Biochemist: What surface does this minibinder cover on its target, the flagellar assembly factor FliW from Bacillota?

The target sequence is: MKLNTKHFGEIEIDENRIITFPDGLLAFENNKKFIIIDNPDQEIPFQWLQSIDDPDLAFVIINPFIFKKDYEFDIPKAVVKKLEIQEEKDVAVYSIVVVPDDITKMTANLSGPVIINTKSKIGKQIVLEDSRYSTKHYILEELKQGQVE

The starting binder, 75 residues long, is: MKLTLEYRASDGRRVEFEFDVDDLIEALRDLVKVLSTFDKKDRKEFSKKFLEKYGQDEELRLLVQIALFLFERRN

Folding the sequences together gives this model.
């Protein structure tokens, strides 16, 4: 199918790649269908979670484990059931990234991970109640904390 | 600790990029500055050489990936 996007123009997508978010995303509860647009060059880890229905709505996302190796949380049993998760290997975890004008101040939302079952193509954004995680983690600061002192 | 990368741009310029691995914020700023002097082809080739030399270091790999992402956004 053809999809109009603000940032990529008209692109052709495989309908099998559409991910359904039955509850939408936080603050975007009516946007329930998304696709992940990869960057094929250099395997750059930043991707886009693009709304199917709103060409202007896309989120920059990253696998948080790339910059926060100790990131950990339990997926609530109700979410496991709702996403039809049967195996851990089918679970993808993303953090929404904010990219400000000063790129060194790029942040990731670690308290609101986006959970996707890559087999069922069902996703949900959950909210963690863990004081270690906030909506604004500076990616470069998290990388520095992972360095040997 | 300072690391270097030499690169010959398509216009014939020899570029010596030097950066300090202990200051990732400044290293990213310097990397963005040097990449801004290149066209798209040279940005791709420079980044490829950077990854060949330093891409086993996860921090340095992500650093160049962030810089490239900036230029892909189309400011």
């Amino acid at each position: 199918m053809k999809l109009n996007t603000k940032h990529f123009g008209e692109i052709e997508i495989d309908e099998n790649r559409i991910i359904t978010f039955p509850d939408g995303l936080l603050a975007f509860e009516n946007n329930k269908k998304f696709i992940i647009i990869d960057n094929p060059d250099q395997e750059i880890p930043f991707q886009w979670l693009q709304s199917i229905d709103d060409p202007d709505l896309a989120f920059v996302i990253i696998n948080p484990f790339i910059f926060k190796k100790d990131y950990e949380f339990d997926i609530p049993k109700a979410v496991v059931k709702k996403l039809e998760i049967q195996e851990e290997k089918d679970v993808a975890v993303y953090s929404i990234v904010v990219v400000p004008d000063d790129i060194t101040k790029m942040t990731a939302n670690l308290s609101g991970p986006v959970i996707i079952n890559t087999k069922s193509k069902i996703g949900k954004q959950i909210v963690l109640e863990d004081s270690r995680y906030s909506t604004k983690h500076y990616i470069l600061e998290e990388l520095k904390q992972g360095q040997v002192e | 600790m300072k690391l270097t990368l030499e690169y010959r741009a398509s216009d014939g310029r020899r570029v010596e990029f030097e950066f300090d691995v202990d200051d990732l914020i400044e290293a990213l700023r310097d990397l963005v500055k040097v990449l801004s002097t290149f066209d798209k082809k040279d940005r791709k080739e420079f980044s490829k050489k950077f990854l060949e030399k330093y891409g086993q270091d996860e921090e340095l790999r992500l650093l160049v990936q962030i810089a490239l992402f900036l230029f892909e956004r189309r400011n």

Structural biologist: It covers a largely hydrophobic patch of loops, strands and helices, with charged residues around the edge. The binder's first and third helices make the contacts. Every structure we discuss, and every gain, loss or lack of change, is estimated by computation rather than measured.

Biochemist: The first variant changes binder Leu63, in the third helix, to Met. The leucine only grazes target Leu140. What happens?

Structural biologist: It is expected to make little difference. Methionine finds no lasting contact, which suggests a peripheral position. The starting design stays.

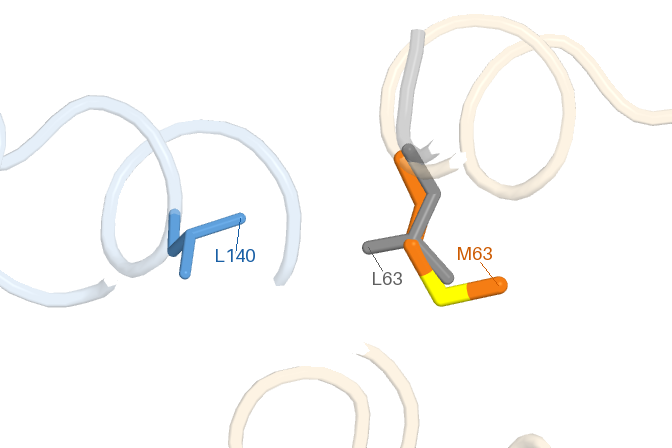
Binder Leu63 to Met near target Leu140, with the old side chain gray, the new one orange and target residues blue. The close-ups each come from a single predicted structure, whose polar contacts are dashed; the text counts only contacts that most of the models share.

Biochemist: What about Ile25 to Asp in the first helix, with Glu58 to Lys and Glu59 to Arg in the third? Ile25 rests on target Thr104 and Leu140, Glu58 forms a salt bridge with target Lys69, and Glu59 hydrogen-bonds to target Gln147.

Structural biologist: Together they are expected to help greatly, making this the best design so far. Asp25 forms a salt bridge with target Lys144, though it also sits near the like-charged Glu141. Lys58 has no steady partner, and Arg59 brushes target Leu143. The new charge pair may contribute, but no edit can be credited separately.

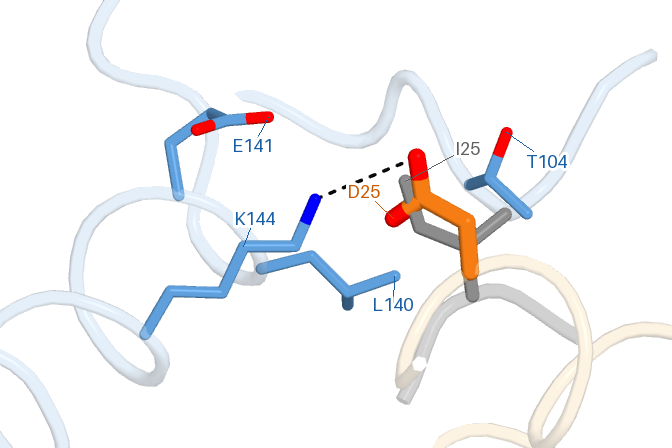
Binder Ile25 to Asp, with target Thr104, Leu140, Glu141 and Lys144.

Biochemist: Carrying those forward, take Leu28 to His and Gln65 to Tyr. Leu28 lies against target Ile103, Thr104 and Leu140, while Gln65 touches target Pro45 and hydrogen-bonds to the backbone of Glu43.

Structural biologist: That pair is expected to hurt badly. The binder can no longer be placed reliably, so there are no new contacts to read. A polar ring among greasy neighbours, or the loss of glutamine's hydrogen bond, could be responsible.

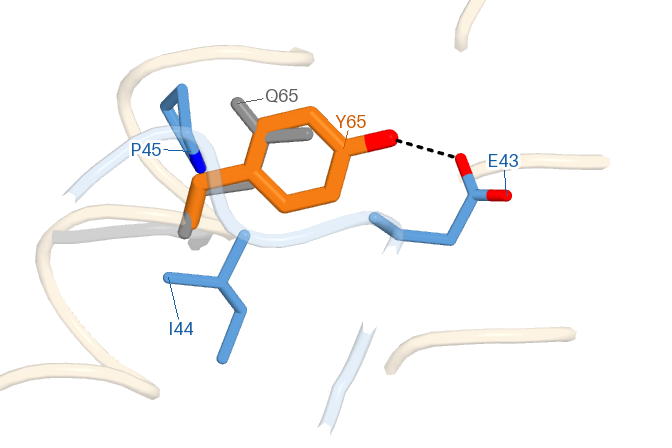
Binder Gln65 to Tyr, with target Glu43, Ile44 and Pro45.

Biochemist: And Gln65 to Met, Ile66 to Ala and Phe69 to Trp, all in the third helix? Beyond Gln65's hydrogen bond, binder Ile66 meets target Phe46, Ile103 and Met106, and Phe69 meets target Ile44, Phe46, Trp48 and Val60.

Structural biologist: This variant is also expected to hurt severely, leaving no dependable arrangement. Shrinking one hydrophobic side chain while enlarging its neighbour may spoil the fit.

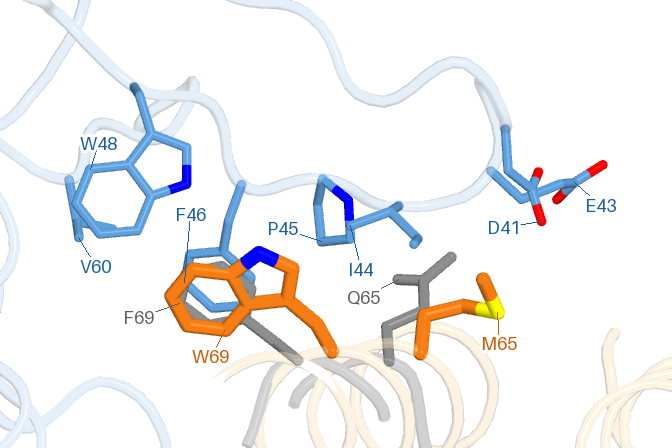
Binder Phe69 to Trp and Gln65 to Met, with target Glu43, Ile44, Phe46 and Trp48.

Biochemist: Suppose the edits are Arg59 to Tyr, Leu70 to Phe and Glu72 to Thr. The old residues respectively skim target Leu143, touch Ile103 and hydrogen-bond to Asn39.

Structural biologist: They are expected to hurt a great deal. Tyr59 lies along target Leu143, Gly146 and Gln147, bonding to the glycine's backbone, and Phe70 keeps target Ile103. Thr72 loses the hydrogen bond, perhaps being too short, though crowding by the new rings could also matter.

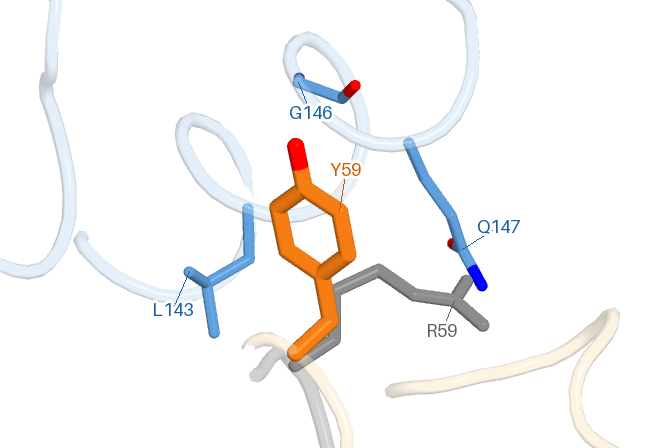
Binder Arg59 to Tyr, with target Leu143, Gly146 and Gln147.

Biochemist: How about Val32 to Ala, Arg59 to Ile and Arg73 to Met? Val32 and Arg59 only just reach target Ile103 and Leu143, while Arg73 leans on target Val99.

Structural biologist: Again, they are expected to hurt substantially. Ile59 settles against target Leu143 and Gln147, and Met73 adds target Trp48, while binder Ile66 loses target Ile103. These contacts do not explain so large a setback.

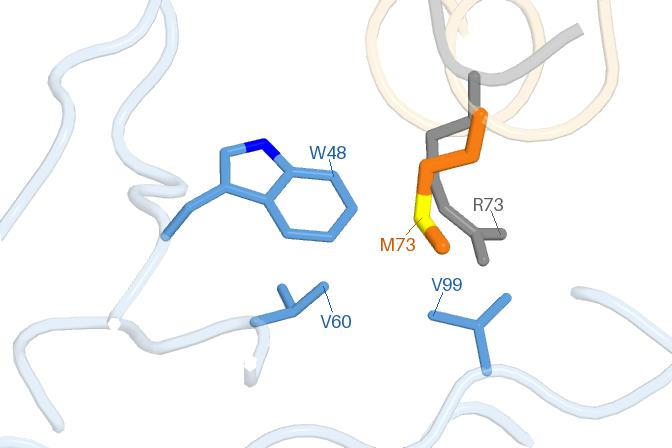
Binder Arg73 to Met, with target Trp48, Val60 and Val99.

Biochemist: What does Phe69 to Arg do alone? That ring sits among target Ile44, Phe46, Trp48 and Val60.

Structural biologist: It is expected to hurt sharply, and the binder's placement becomes uncertain. This hydrophobic pocket probably cannot compensate for taking a charged group out of water.

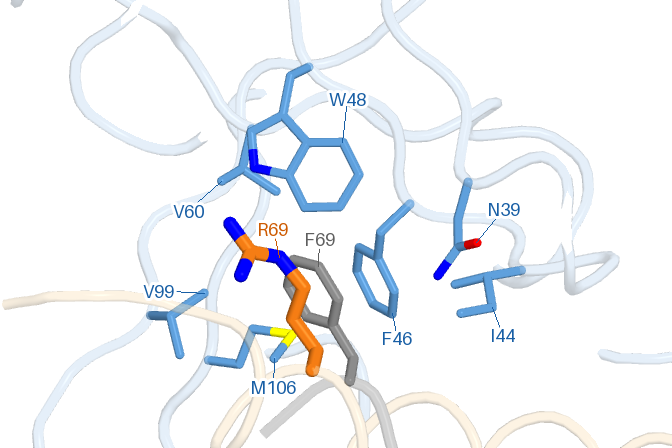
Binder Phe69 to Arg, with target Ile44, Phe46, Trp48 and Val60.

Biochemist: And Leu28 to Thr, where the first helix meets target Ile103, Thr104 and Leu140?

Structural biologist: That is expected to hurt. Threonine keeps target Thr104 and Leu140 but loses Ile103, so leucine's longer nonpolar reach seems useful.

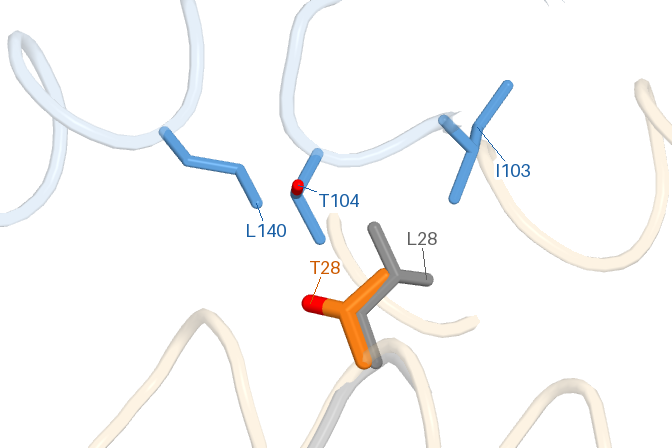
Binder Leu28 to Thr, with target Ile103, Thr104 and Leu140.

Biochemist: Consider Leu62 to Lys, Leu63 to His and Gln65 to His. Leu62 contacts the target's Ile66 and Leu143, Leu63 grazes its Leu140, and Gln65 bonds to its Glu43 backbone.

Structural biologist: The combination is expected to hurt heavily, with no trustworthy model of the complex. A charge at the hydrophobic contact of position 62 is a plausible cause, although the histidines may share the blame.

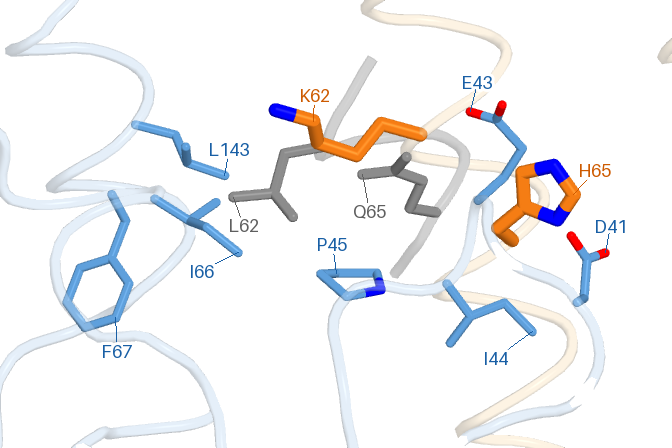
Binder Gln65 to His and Leu62 to Lys, with target Glu43, Pro45, Ile66 and Leu143.

Biochemist: What of Ile66 to Phe, Leu68 to Ser and Phe69 to Tyr? Binder Ile66 touches target Phe46, Ile103 and Met106, Leu68 touches target Ile44, and Phe69 fills the pocket beside it.

Structural biologist: Those are expected to hurt. Phe66 trades target Ile103 for Pro45, Ile139 and Leu143, while Ser68 and Tyr69 keep the old partners. Binder Glu72 loses its bond to target Asn39, so the added bulk may shift the helix.

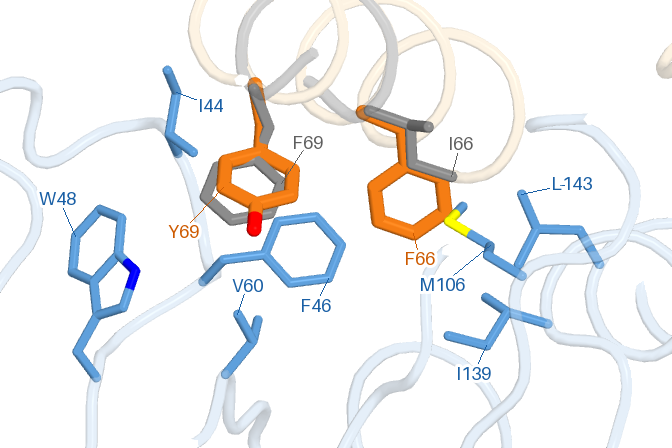
Binder Ile66 to Phe and Phe69 to Tyr, with target Phe46, Trp48, Met106 and Ile139.

Biochemist: How does Leu62 to Glu fare by itself, given the leucine's contact with target Ile66 and Leu143?

Structural biologist: It is expected to hurt greatly, and no convincing placement emerges. A carboxylate is costly to bury, so position 62 probably needs to stay hydrophobic.

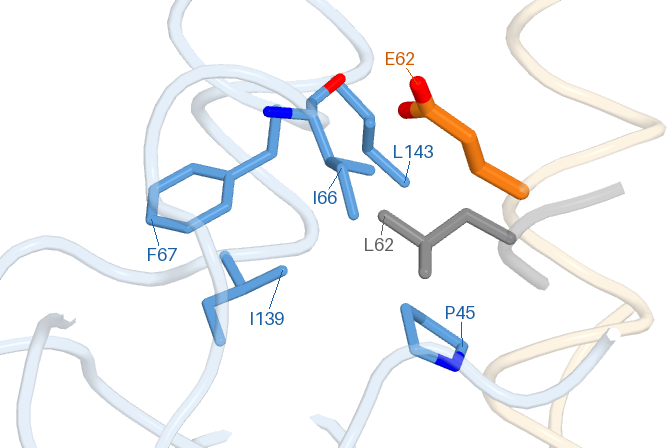
Binder Leu62 to Glu, with target Ile66, Phe67 and Leu143.

Biochemist: Then Arg59 to Lys with Leu68 to Arg? The arginine brushes target Leu143, and the leucine rests on target Ile44.

Structural biologist: The expected effect is about neutral, so neither is kept. Lys59 lies against target Leu143 and Gln147, and Arg68 retains target Ile44 while pairing with Asp41. Losses elsewhere, including binder Glu72's hydrogen bond, may offset those gains.

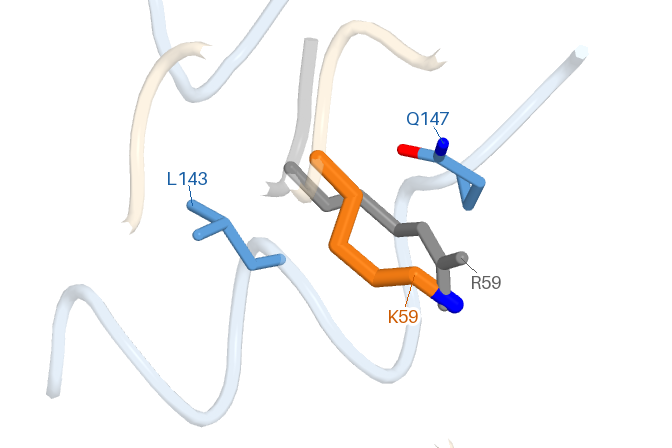
Binder Arg59 to Lys, with target Leu143 and Gln147.

Biochemist: Another variant has Leu24 to Tyr, Arg61 to Met and Leu63 to Phe. Leu24 touches target Leu143 and Lys144, Arg61 pairs with target Glu43, and Leu63 skims target Leu140.

Structural biologist: It is expected to hurt severely, leaving the binding arrangement unresolved. Methionine cannot keep the salt bridge, and the larger rings may disturb how the helices fit together.

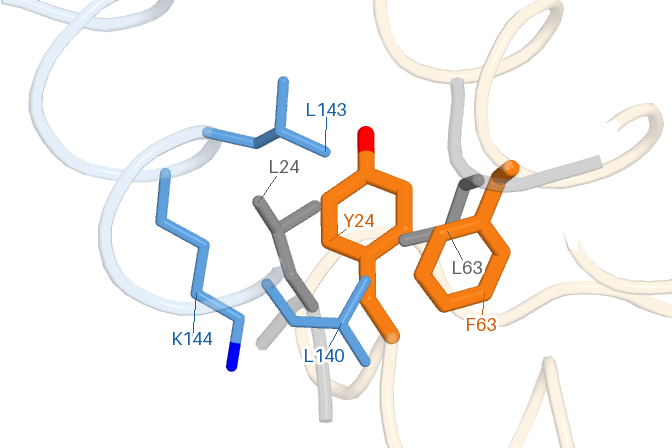
Binder Leu24 to Tyr and Leu63 to Phe, with target Leu140, Leu143 and Lys144.

Biochemist: And Asp57 to Ser, Arg59 to Glu and Arg73 to Ile? Asp57, in a loop, has no steady target partner, while the arginines lie by target Leu143 and Val99.

Structural biologist: This set is expected to hurt. Ser57 stays free, Glu59 meets target Leu143 and Gln147, and Ile73 meets target Trp48 and Val99. Binder Leu28 and Ile66 lose target Thr104 and Ile103 respectively, but the contacts give no clear cause.

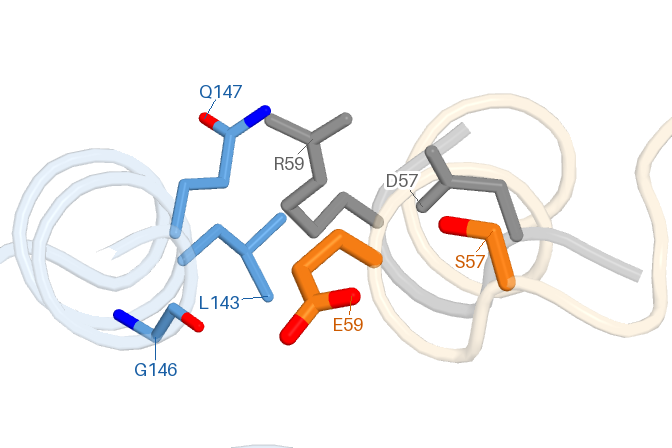
Binder Arg59 to Glu and Asp57 to Ser, with target Leu143, Gly146 and Gln147.

Biochemist: What about Arg29 to Gly? This first-helix arginine lies against target Thr104 and hydrogen-bonds to it.

Structural biologist: Glycine is expected to hurt. It holds no lasting contact with the target, and its flexibility may also weaken the helix.

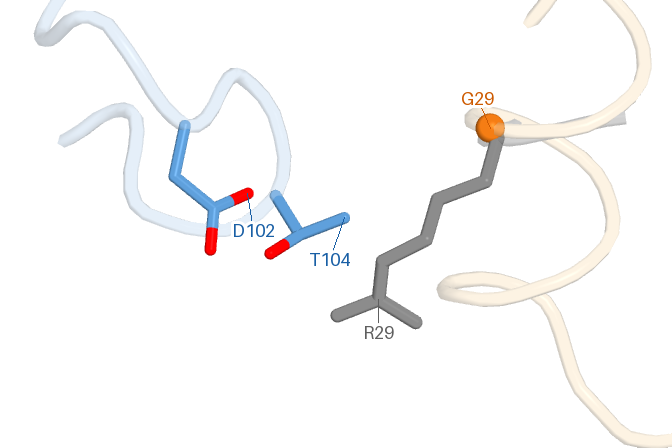
Binder Arg29 to Gly, with target Asp102 and Thr104.

Biochemist: And Arg73 to Tyr, near the end of the third helix, where arginine touches target Val99?

Structural biologist: That is expected to help, and it becomes the best design so far. Tyrosine spans target Trp48, Val60 and Val99. Other contacts rearrange, with binder Leu62 gaining target Phe67 and binder Phe69 giving up target Trp48. A broad ring probably covers this hydrophobic surface better. Methionine and isoleucine here miss Val60, although their accompanying edits prevent a clean comparison.

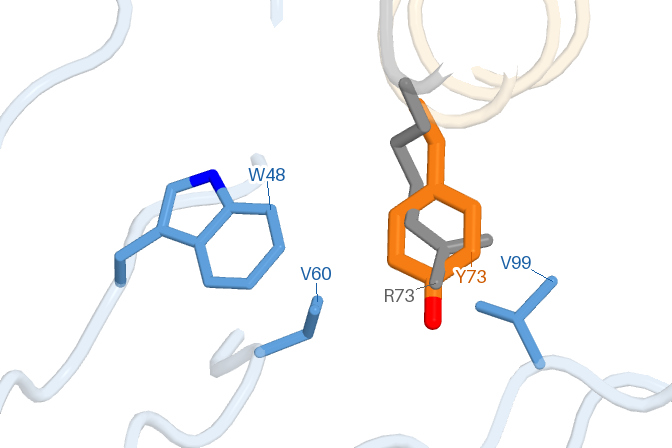
Binder Arg73 to Tyr, with target Trp48, Val60 and Val99.

Biochemist: With Tyr73 kept, what about Asp25 to Ser and Leu62 to Glu? Asp25 touches target Thr104 and Leu140 and pairs with Lys144. Leu62 now contacts target Ile66, Phe67, Leu143 and Val148.

Structural biologist: They are expected to hurt badly, with no reliable placement. Glu62 alone does similar damage in the earlier design, so it may suffice here, and we learn little about serine.

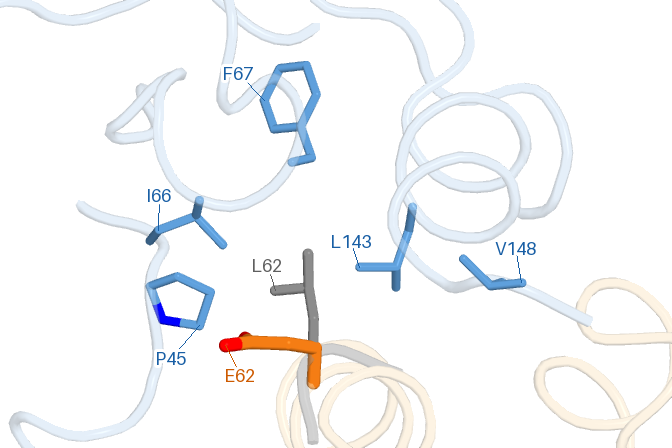
Binder Leu62 to Glu, with target Ile66, Phe67, Leu143 and Val148.

Biochemist: What happens with Lys40 to Arg in the second helix and Arg74 to Phe in the third? Neither old residue steadily touches the target.

Structural biologist: The pair is expected to help, and both are kept. Arg40 still has no stable target contact, while Phe74 settles on target Val99 and Ile103. That extra hydrophobic cover is the likelier explanation, though neither edit appears alone.

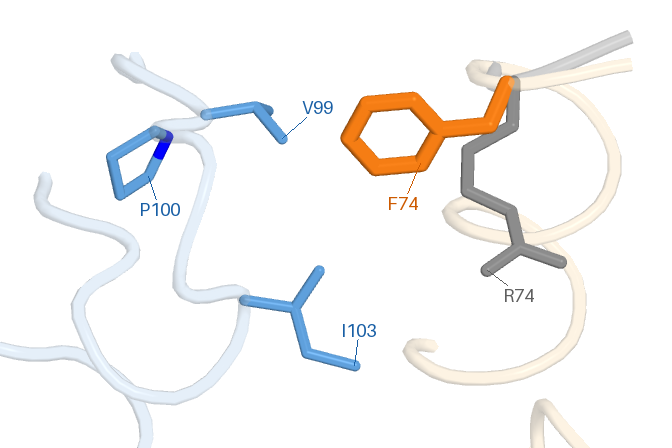
Binder Arg74 to Phe, with target Val99, Pro100 and Ile103.

Biochemist: Which design is best overall?

Structural biologist: That one. It combines Ile25 to Asp, Lys40 to Arg, Glu58 to Lys, Glu59 to Arg, Arg73 to Tyr and Arg74 to Phe. Together these are expected to help greatly relative to the start, and the interface is predicted with confidence.

Its sequence is: MKLTLEYRASDGRRVEFEFDVDDLDEALRDLVKVLSTFDRKDRKEFSKKFLEKYGQDKRLRLLVQIALFLFEYFN

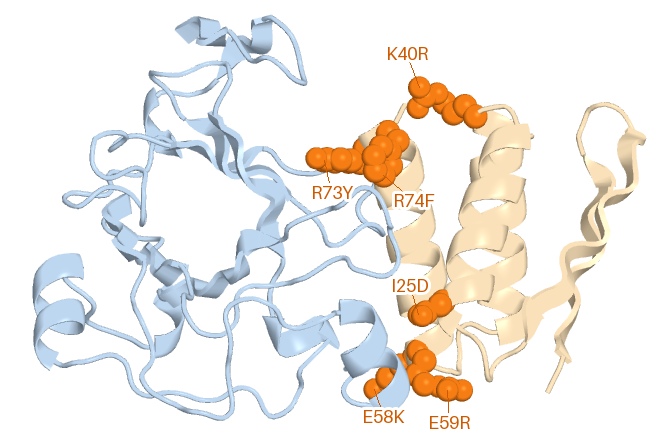
The whole final complex, with the target pale blue, the binder pale orange and side chains that differ from the start as orange spheres.

Biochemist: So what does FliW want from a binder?

Structural biologist: The predictions favor a hydrophobic face along the third helix. Binder Leu62 sits against target Ile66, Phe67 and Leu143, and binder Ile66 and Phe69 against target Phe46. Binder Leu70 and aromatic rings at 73 and 74 extend that face across target Trp48, Val60, Val99 and Ile103, supported by Leu28 from the binder's first helix.

Around the edge, the favored design has polar partners: binder Asp25 for target Lys144, Arg29 for target Asp102 and Thr104, Gln65 for the target's Glu43 backbone, and Glu72 for target Asn39. Of these, only Arg29 is backed by an isolated edit.

The predictions argue against charge at binder positions 62 and 69, a short polar residue at 28 and glycine at 29. Extra contact alone is a poor guide, since several variants gain it at position 59 without improving.